Scientist: The target is a DUF551 domain-containing protein.

Target sequence: MSKYDWSKVSEEANYVATDKDMVQVEFTEKPIICLNSGMWIDGTINGYHDYTHNDKLSDFKGDWKDSLEERPK

Starting nanobody: QWQLVESGGGLVQAGGSLRLSCTASGRIFELLRMGWYRQTAGNEREWVAFISYDGSSDYADSVKGRFTISRDNAKNTVYLQMNSLKPEDTAVYYCARLSRTGRGYLRADYWGQGTPVTVSS

Modelled complex:
Amino acid sequence: MSKYDWSKVSEEANYVATDKDMVQVEFTEKPIICLNSGMWIDGTINGYHDYTHNDKLSDFKGDWKDSLEERPK
Amino acid sequence: QWQLVESGGGLVQAGGSLRLSCTASGRIFELLRMGWYRQTAGNEREWVAFISYDGSSDYADSVKGRFTISRDNAKNTVYLQMNSLKPEDTAVYYCARLSRTGRGYLRADYWGQGTPVTVSS
């Protein structure tokens, strides 16, 4: 039922989302939707959107605006 | 280790065309978000074009209508078709991988070696 394979996600990431162009992105803080860019963006200055070289094509199926998931547990 | 290799540059007369290619090689690489940049002597690199994984694209105003960015994901290759070339298009052209910063901006985080383009009048 998980939207993502969390075993492949950086340990520091607390959220994962998928942008409109199908790129999977990791965040430490809860992101928000930016409709103009088609991307999930940090809601705070201290959040992380990505960990160097962790960008990947997402396996998420569905509307990208519904792609946000918080790390299970 | 992975590399971006540009090709297709050269000398062309004004009004002519060139097709640049950027192929990714190496172990861990998908061409997710890619761009073309260009640089003239004494200046910073200038953004030219952007392409997303799904093929959505955008261009600098100075090249809109003349340049077309495209991709072939099966070949890990991004192209820049440059038509109606002008002497002011003379530059070294670089392809780059783009990654996100924390506020959603895209930044080039890995560059190819560049391919020179000279447009003569």

All structures and binding effects here are computed estimates, with no experimental test.

The first variant is Arg33His in the binder's CDR1, numbering sequentially along each chain. What does the arginine touch, and how does the variant fare?

Colleague: The starting design cannot be placed reliably on the target, so Arg33 has no contacts to name. The variant ranks lower. Its placement is also uncertain, leaving the drop unexplained, and the starting design remains the current lead.

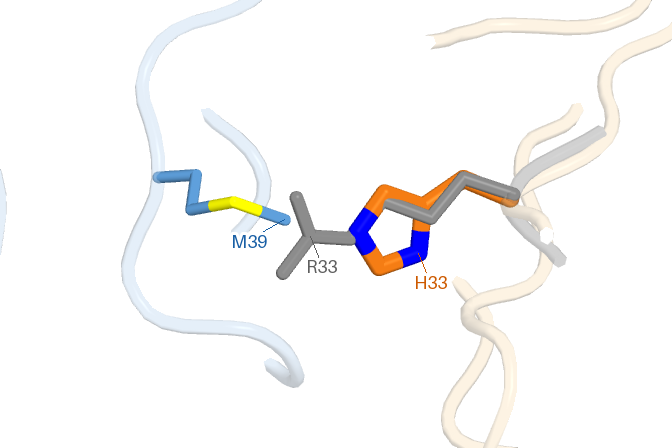
Arg33His near target Met39, with the old binder laid onto the new pose, the old side chain in gray, the new one in orange and target residues in blue. Dashes in these pictures mark polar contacts in a single prediction; a bond that most other predictions lack is treated as absent in the text.

Scientist: What about Thr101Asn, in CDR3?

Colleague: The threonine's partners are unknown for the same reason. This variant ranks about the same and still has no dependable binding mode, so the substitution is not kept.

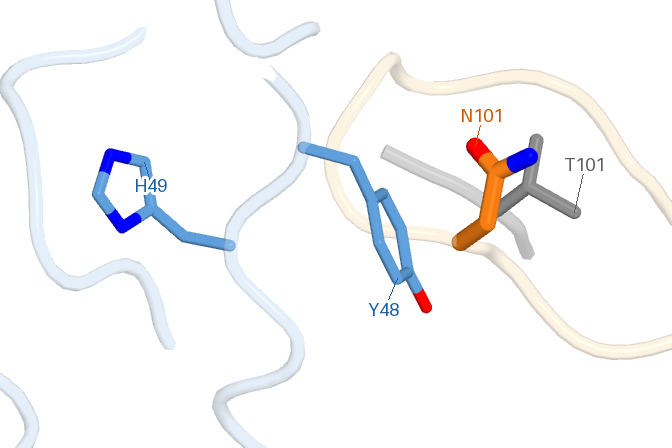
Thr101Asn beside target Tyr48 and His49.

Scientist: Back in CDR1, what does Glu30Ile do?

Colleague: Glu30 has no assignable contacts either. The variant ranks higher and becomes the current lead. The complex is now defined well enough to read, although Ile30 makes no consistent contact with the target. Removing a negative charge may help against a target rich in aspartates, or the loop may settle differently, but both ideas are inferences.

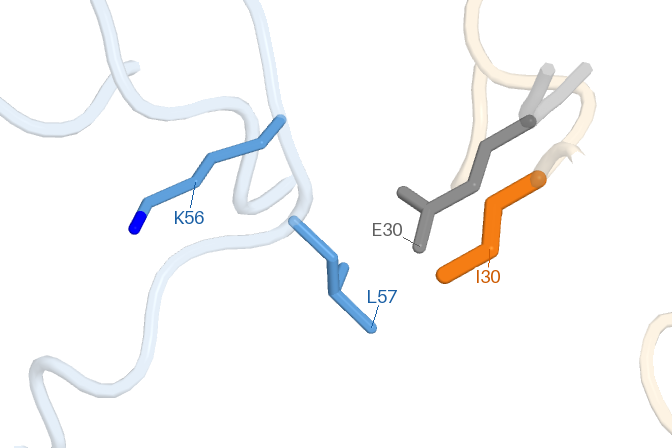
Glu30Ile with target Lys56 and Leu57.

Scientist: With Ile30 in place, how does Ser99Arg in CDR3 compare?

Colleague: Ser99 only grazes target His53 and Asp55. The ranking is essentially unchanged with arginine. Its longer side chain forms a hydrogen bond to the backbone of target Thr52, but the cost of ordering and desolvating it may cancel the gain. Serine stays.

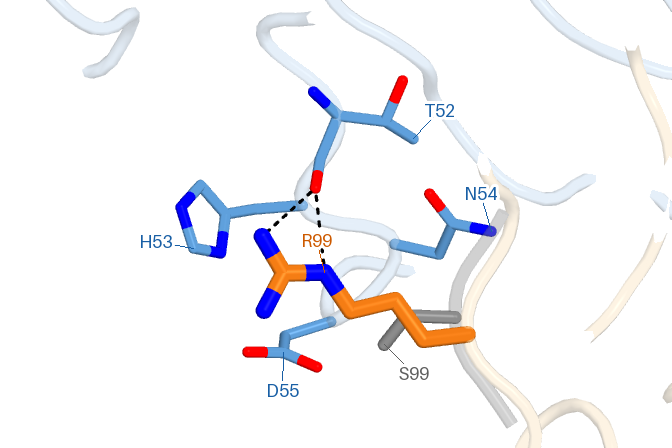
Ser99Arg alongside target Thr52, His53, Asn54 and Asp55.

Scientist: Suppose Leu32Trp in CDR1 comes together with Thr101Trp in CDR3.

Colleague: Leu32 rests against target Val23, Asp55, Lys56 and Leu57, while Thr101 has no regular partner. The pair is predicted to bind worse, and the binder's position becomes uncertain. An indole ring may be too large for the space leucine fills, though either tryptophan could be responsible. Neither is carried forward.

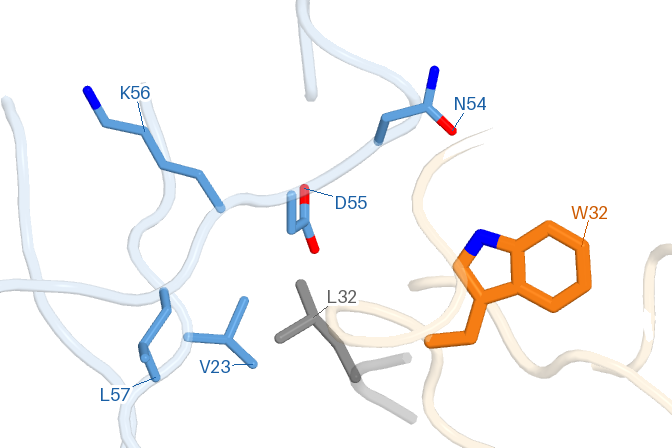
Leu32Trp among target Val23, Asp55, Lys56 and Leu57.

Scientist: In CDR2, what happens with Ser52Gly?

Colleague: Ser52 lies against target Asp21. The glycine variant ranks about level with the current lead and is not kept. Gly52 scarcely reaches Asp21, and binder Asp54 now sits close to that like-charged residue. Since losing the hydroxyl costs nothing apparent, the serine side chain probably contributes little.

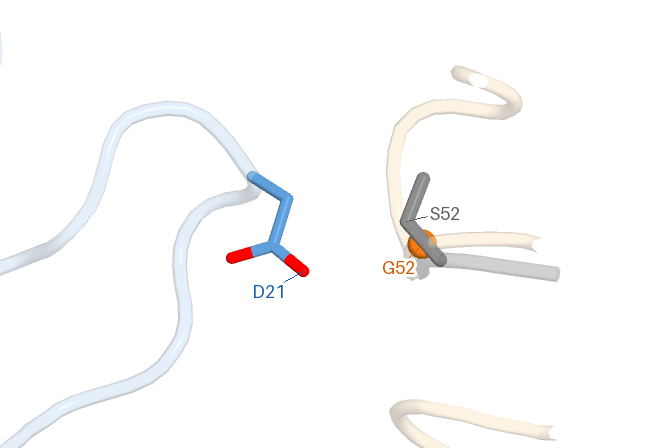
Ser52Gly next to target Asp21.

Scientist: And Ser52Leu, replacing that same serine beside target Asp21?

Colleague: That variant ranks far higher and takes over as the current lead. Leu52 keeps the contact with Asp21 and also reaches target Met39, while binder Tyr53 comes to rest against Asp21. Leucine and methionine are good nonpolar partners, so the likely benefit is hydrophobic packing across a gap that serine and glycine are too short to span.

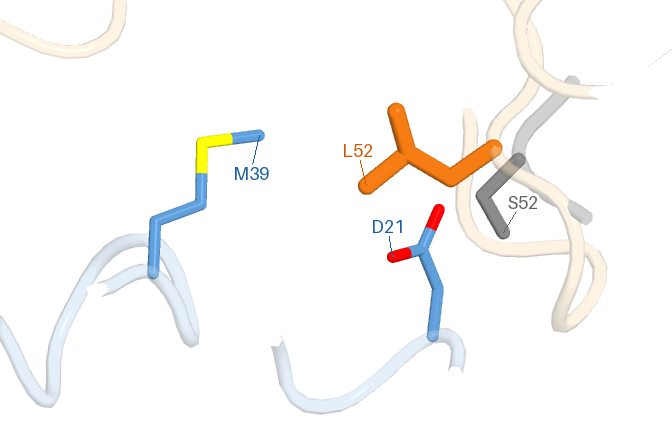
Ser52Leu with target Asp21 and Met39.

Scientist: Building on that, what comes of Phe29Glu in CDR1 plus Thr101Asn in CDR3?

Colleague: Phe29 has no lasting target contact, and Thr101 now just brushes target Thr52. The combination is predicted to bind better, so both substitutions enter the current lead. Glu29 also stays out of steady contact, whereas Asn101 sits against target Tyr51. That contact may help, as may replacing a hydrophobic ring with a polar group. Thr101Asn alone is neutral in the starting design, but that is a different background, so the credit cannot be divided.

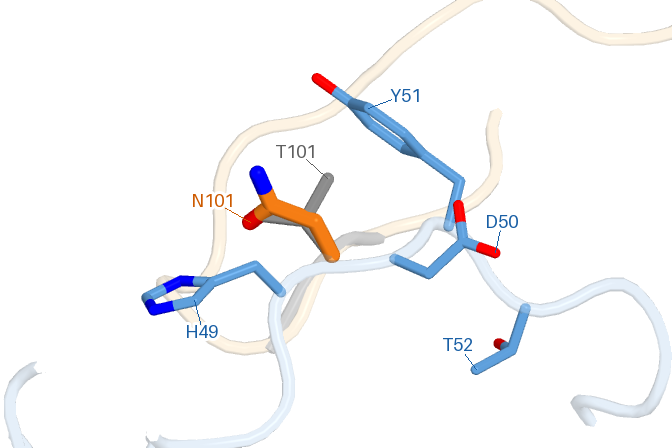
Thr101Asn near target His49, Asp50, Tyr51 and Thr52.

Scientist: How about Arg33Ser together with Asn101Val?

Colleague: In the current lead, Arg33 forms salt bridges with target Asp19 and Asp21 and leans on Val23, while Asn101 meets target Tyr51. This variant is far inferior by the score, and it has no reliable docked arrangement. Serine is short and uncharged, so loss of the salt bridges is a plausible cause, although the valine may contribute too.

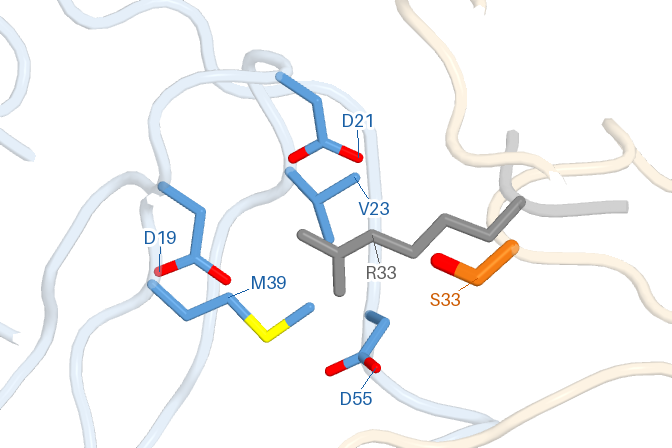
Arg33Ser facing target Asp19, Asp21 and Val23.

Scientist: What if Arg33Phe alone replaces the arginine at those two aspartates and Val23?

Colleague: Predicted affinity is much lower, and the binder's placement is again unresolved. Here the loss belongs to position 33 alone. Phenylalanine offers bulk and a surface that could suit valine, but nothing to pair with two carboxylates. That suggests the site needs arginine's charge and hydrogen bond donors.

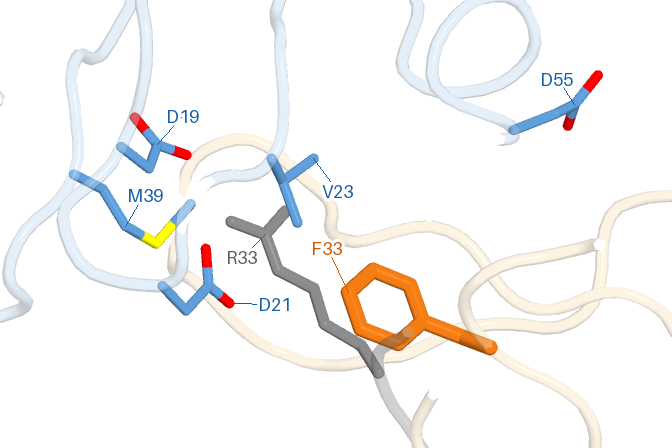
Arg33Phe with target Asp19, Asp21, Val23 and Met39.

Scientist: Take two neighbors in CDR2, Tyr53Leu and Asp54Tyr. What do they replace?

Colleague: Tyr53 makes a backbone hydrogen bond to target Asp21 and lies against Asp21, Met22 and Leu57. Binder Asp54 also contacts Asp21. The double variant ranks far worse, with no trustworthy geometry from which to read new contacts. Leucine may cover the nonpolar patch less well than the ring does, or tyrosine at position 54 may crowd the turn. The two effects are not separated here.

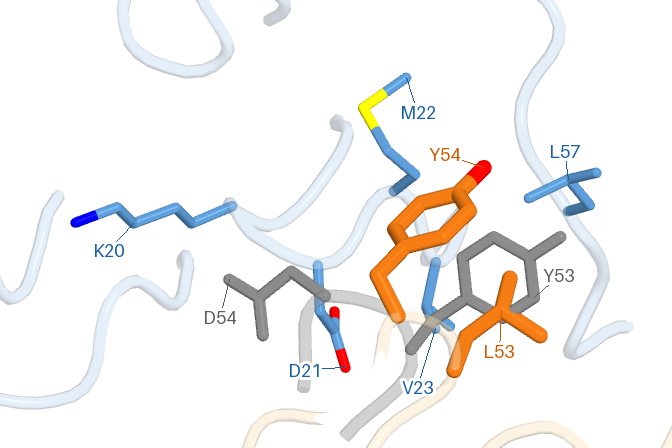
Tyr53Leu and Asp54Tyr beside target Lys20, Asp21, Met22, Val23 and Leu57.

Scientist: What does a charge reversal in CDR3, Arg107Glu, do?

Colleague: Arg107 lies against target Tyr51. With glutamate the design ranks lower, and the position no longer holds a steady target contact. Arginine's long chain and flat, positive end suit an aromatic ring, and the shorter, negative glutamate probably cannot make a comparable interaction. Arginine stays.

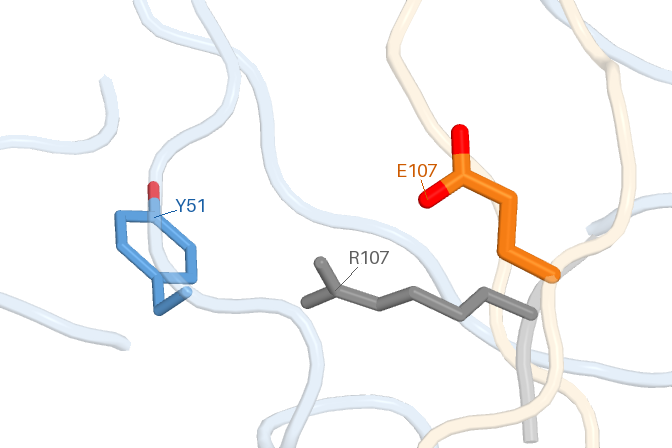
Arg107Glu next to target Tyr51.

Scientist: In the same loop, how does Gly104Asp fare?

Colleague: Gly104 has only glancing contact with target Met39 and Ile41. The variant is inferior by the score, even though Asp104 picks up a contact with target Cys34. A carboxylate may be costly so near to nonpolar side chains, or the loop may need glycine's backbone freedom. The current lead is unchanged.

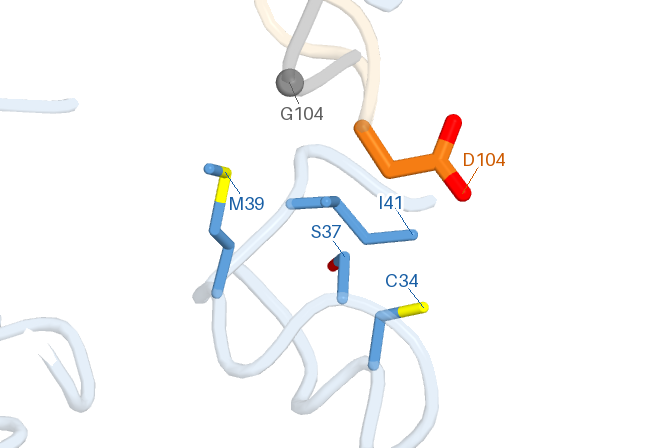
Gly104Asp near target Cys34, Ser37, Met39 and Ile41.

Scientist: What about Leu31Phe with Leu32Arg, both in CDR1?

Colleague: Leu31 has no persistent partner on the target, while Leu32 now nestles against target Lys56 and Leu57. This pair is predicted to bind far worse, and the complex loses its clear arrangement. Arginine at position 32 would put a positive charge near the lysine and give up a leucine-to-leucine contact. That is a reasonable suspect, but an effect of Phe31 on the loop cannot be excluded.

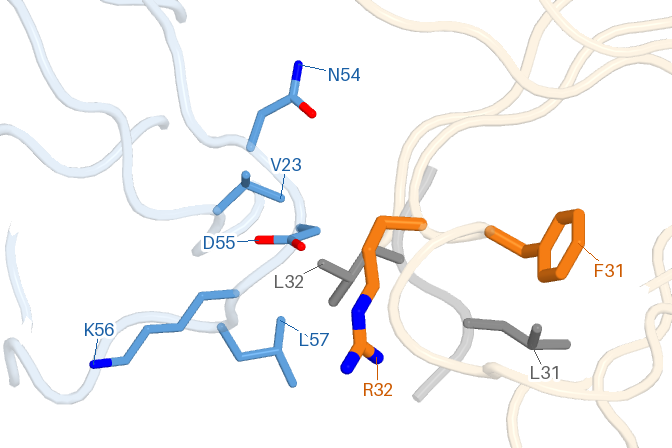
Leu31Phe and Leu32Arg with target Val23, Asp55, Lys56 and Leu57.

Scientist: Binder Asp54 in CDR2 touches target Asp21, another acid. What happens with Asp54Gln?

Colleague: It ranks much lower. Gln54 contacts both Asp21 and Met22 of the target, and binder Ile30 gains a contact with target Leu57. However, binder Leu52 loses target Met39, and binder Tyr53 loses target Met22. The aspartate may hold the CDR2 turn in a shape that presents those two neighbors well, which would outweigh any relief from removing a like charge. Asp54 is retained.

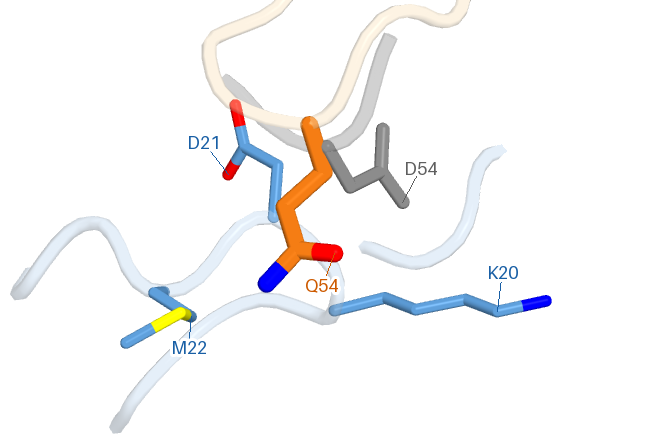
Asp54Gln beside target Lys20, Asp21 and Met22.

Scientist: Returning to CDR3, how do Gly102Tyr and Asp109Leu do together?

Colleague: Gly102 shares a main-chain hydrogen bond with the backbone of target Asp42, and Asp109 lightly skims target Thr52 and His53. Predicted affinity is far lower for this variant. Tyr102 lies against target Asp42 and Ile45, and Leu109 against His53, but the backbone hydrogen bond is gone. The added packing may be a poor exchange for the close approach that glycine allows, though neither substitution is seen alone.

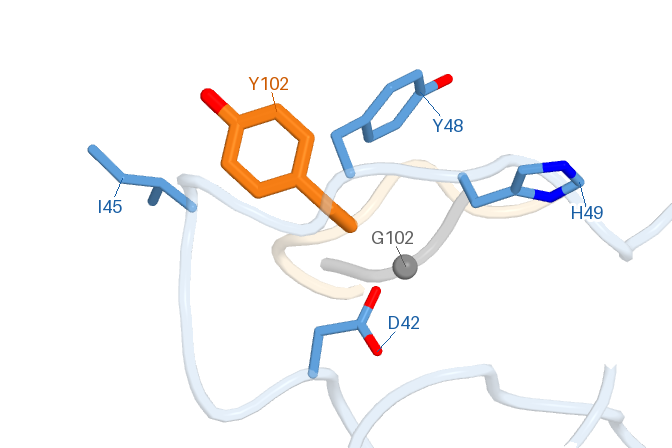
Gly102Tyr with target Asp42, Ile45, Tyr48 and His49.

Scientist: And Asp54Tyr in CDR2 combined with Arg100Phe in CDR3?

Colleague: Asp54 touches target Asp21, as before. Arg100 forms a salt bridge with target Asp19, lies along Val25 and Met39, and hydrogen bonds to the backbone of Trp40. The variant ranks far worse and cannot be positioned with confidence. Phenylalanine could mimic the arginine's nonpolar contacts but neither of its polar ones. Still, position 54 is sensitive by itself, as Asp54Gln shows, so the loss cannot be pinned on Arg100Phe.

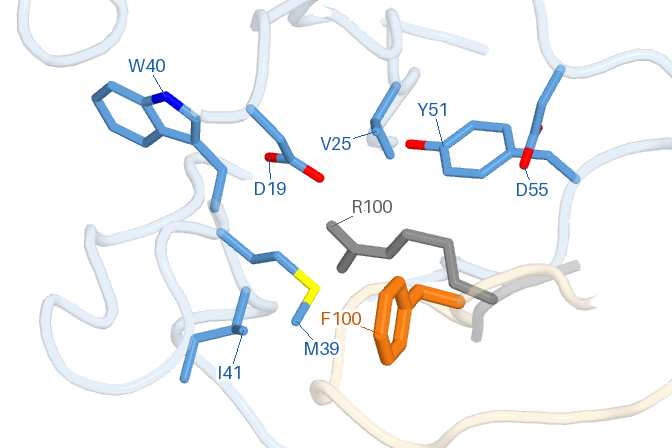
Arg100Phe among target Asp19, Val25, Met39 and Trp40.

Scientist: What is the result of Arg33Ile in CDR1 with Tyr105Trp in CDR3?

Colleague: Arg33 bridges target Asp19 and Asp21 and contacts Val23, while Tyr105 only just reaches target Tyr51. By the score, the variant is far inferior to the current lead, and no clear binding mode emerges. Loss of the salt bridges would fit the other replacements of Arg33, although the tryptophan's share is unknown.

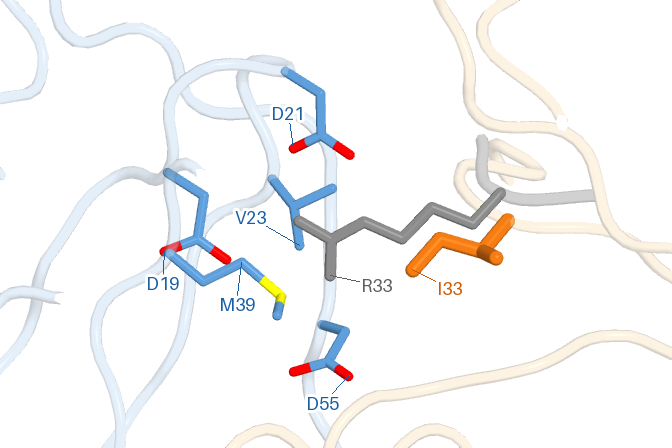
Arg33Ile near target Asp19, Asp21 and Val23.

Scientist: How does Arg33Leu do by itself, in place of the arginine that holds those contacts?

Colleague: It is predicted to bind much worse, again without a reliable placement, and is not kept. Leucine resembles the nonpolar stem of arginine but lacks its charged tip. As with phenylalanine, the likely lesson is that a hydrophobic side chain cannot stand in for pairing with the two aspartates.

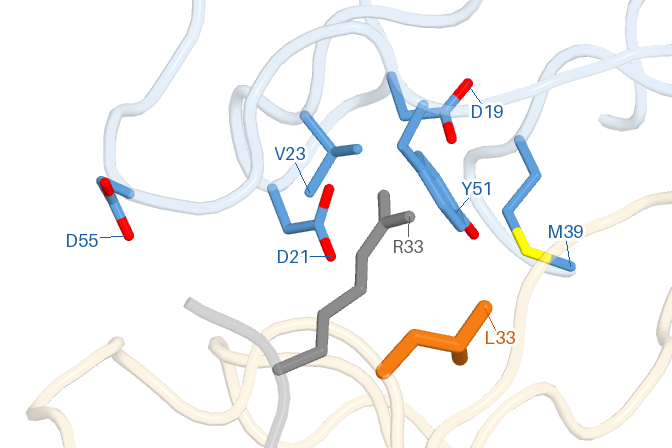
Arg33Leu with target Asp19, Asp21, Val23 and Met39.

Scientist: Which design comes out best overall?

Colleague: The one carrying Phe29Glu, Glu30Ile, Ser52Leu and Thr101Asn. It ranks far higher than the starting design, and its interface is predicted with confidence.

Final sequence: QWQLVESGGGLVQAGGSLRLSCTASGRIEILLRMGWYRQTAGNEREWVAFILYDGSSDYADSVKGRFTISRDNAKNTVYLQMNSLKPEDTAVYYCARLSRNGRGYLRADYWGQGTPVTVSS

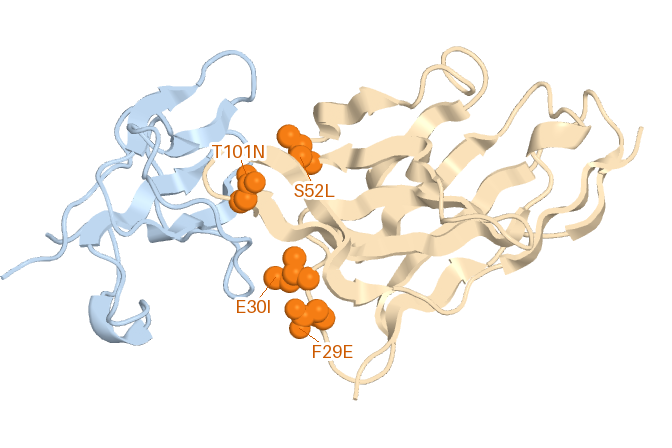
The whole final complex, with the target in pale blue, the binder in pale orange and the side chains that differ from the start as orange spheres.

Scientist: So what does this target want from a binder?

Colleague: The predictions favor two arginines at the target's acidic patch: binder Arg33 pairing with Asp19 and Asp21, and binder Arg100 pairing with Asp19 while bonding to the Trp40 backbone. The evidence is firmest for position 33, where single substitutions isolate the effect.

Around those charges, they favor nonpolar side chains of fitting size. Binder Leu52 reaches target Met39 and gives the clearest gain. Binder Tyr53 covers target Met22 and Leu57, and binder Leu32 meets target Lys56 and Leu57, although those two are changed only in pairs. Aspartate is preferred at binder position 54, perhaps because it supports the CDR2 turn. In CDR3, Gly102 bonds to the backbone of target Asp42, while Asn101 and Arg107 rest against target Tyr51. Outside the steady contacts, isoleucine is favored over glutamate at binder position 30.

The predictions argue against giving up Arg33, placing acids at binder positions 104 or 107 and, more tentatively, putting larger side chains at 32 or 102. They also disfavor gaining a new contact at the expense of the existing CDR2 packing or the backbone hydrogen bond from Gly102.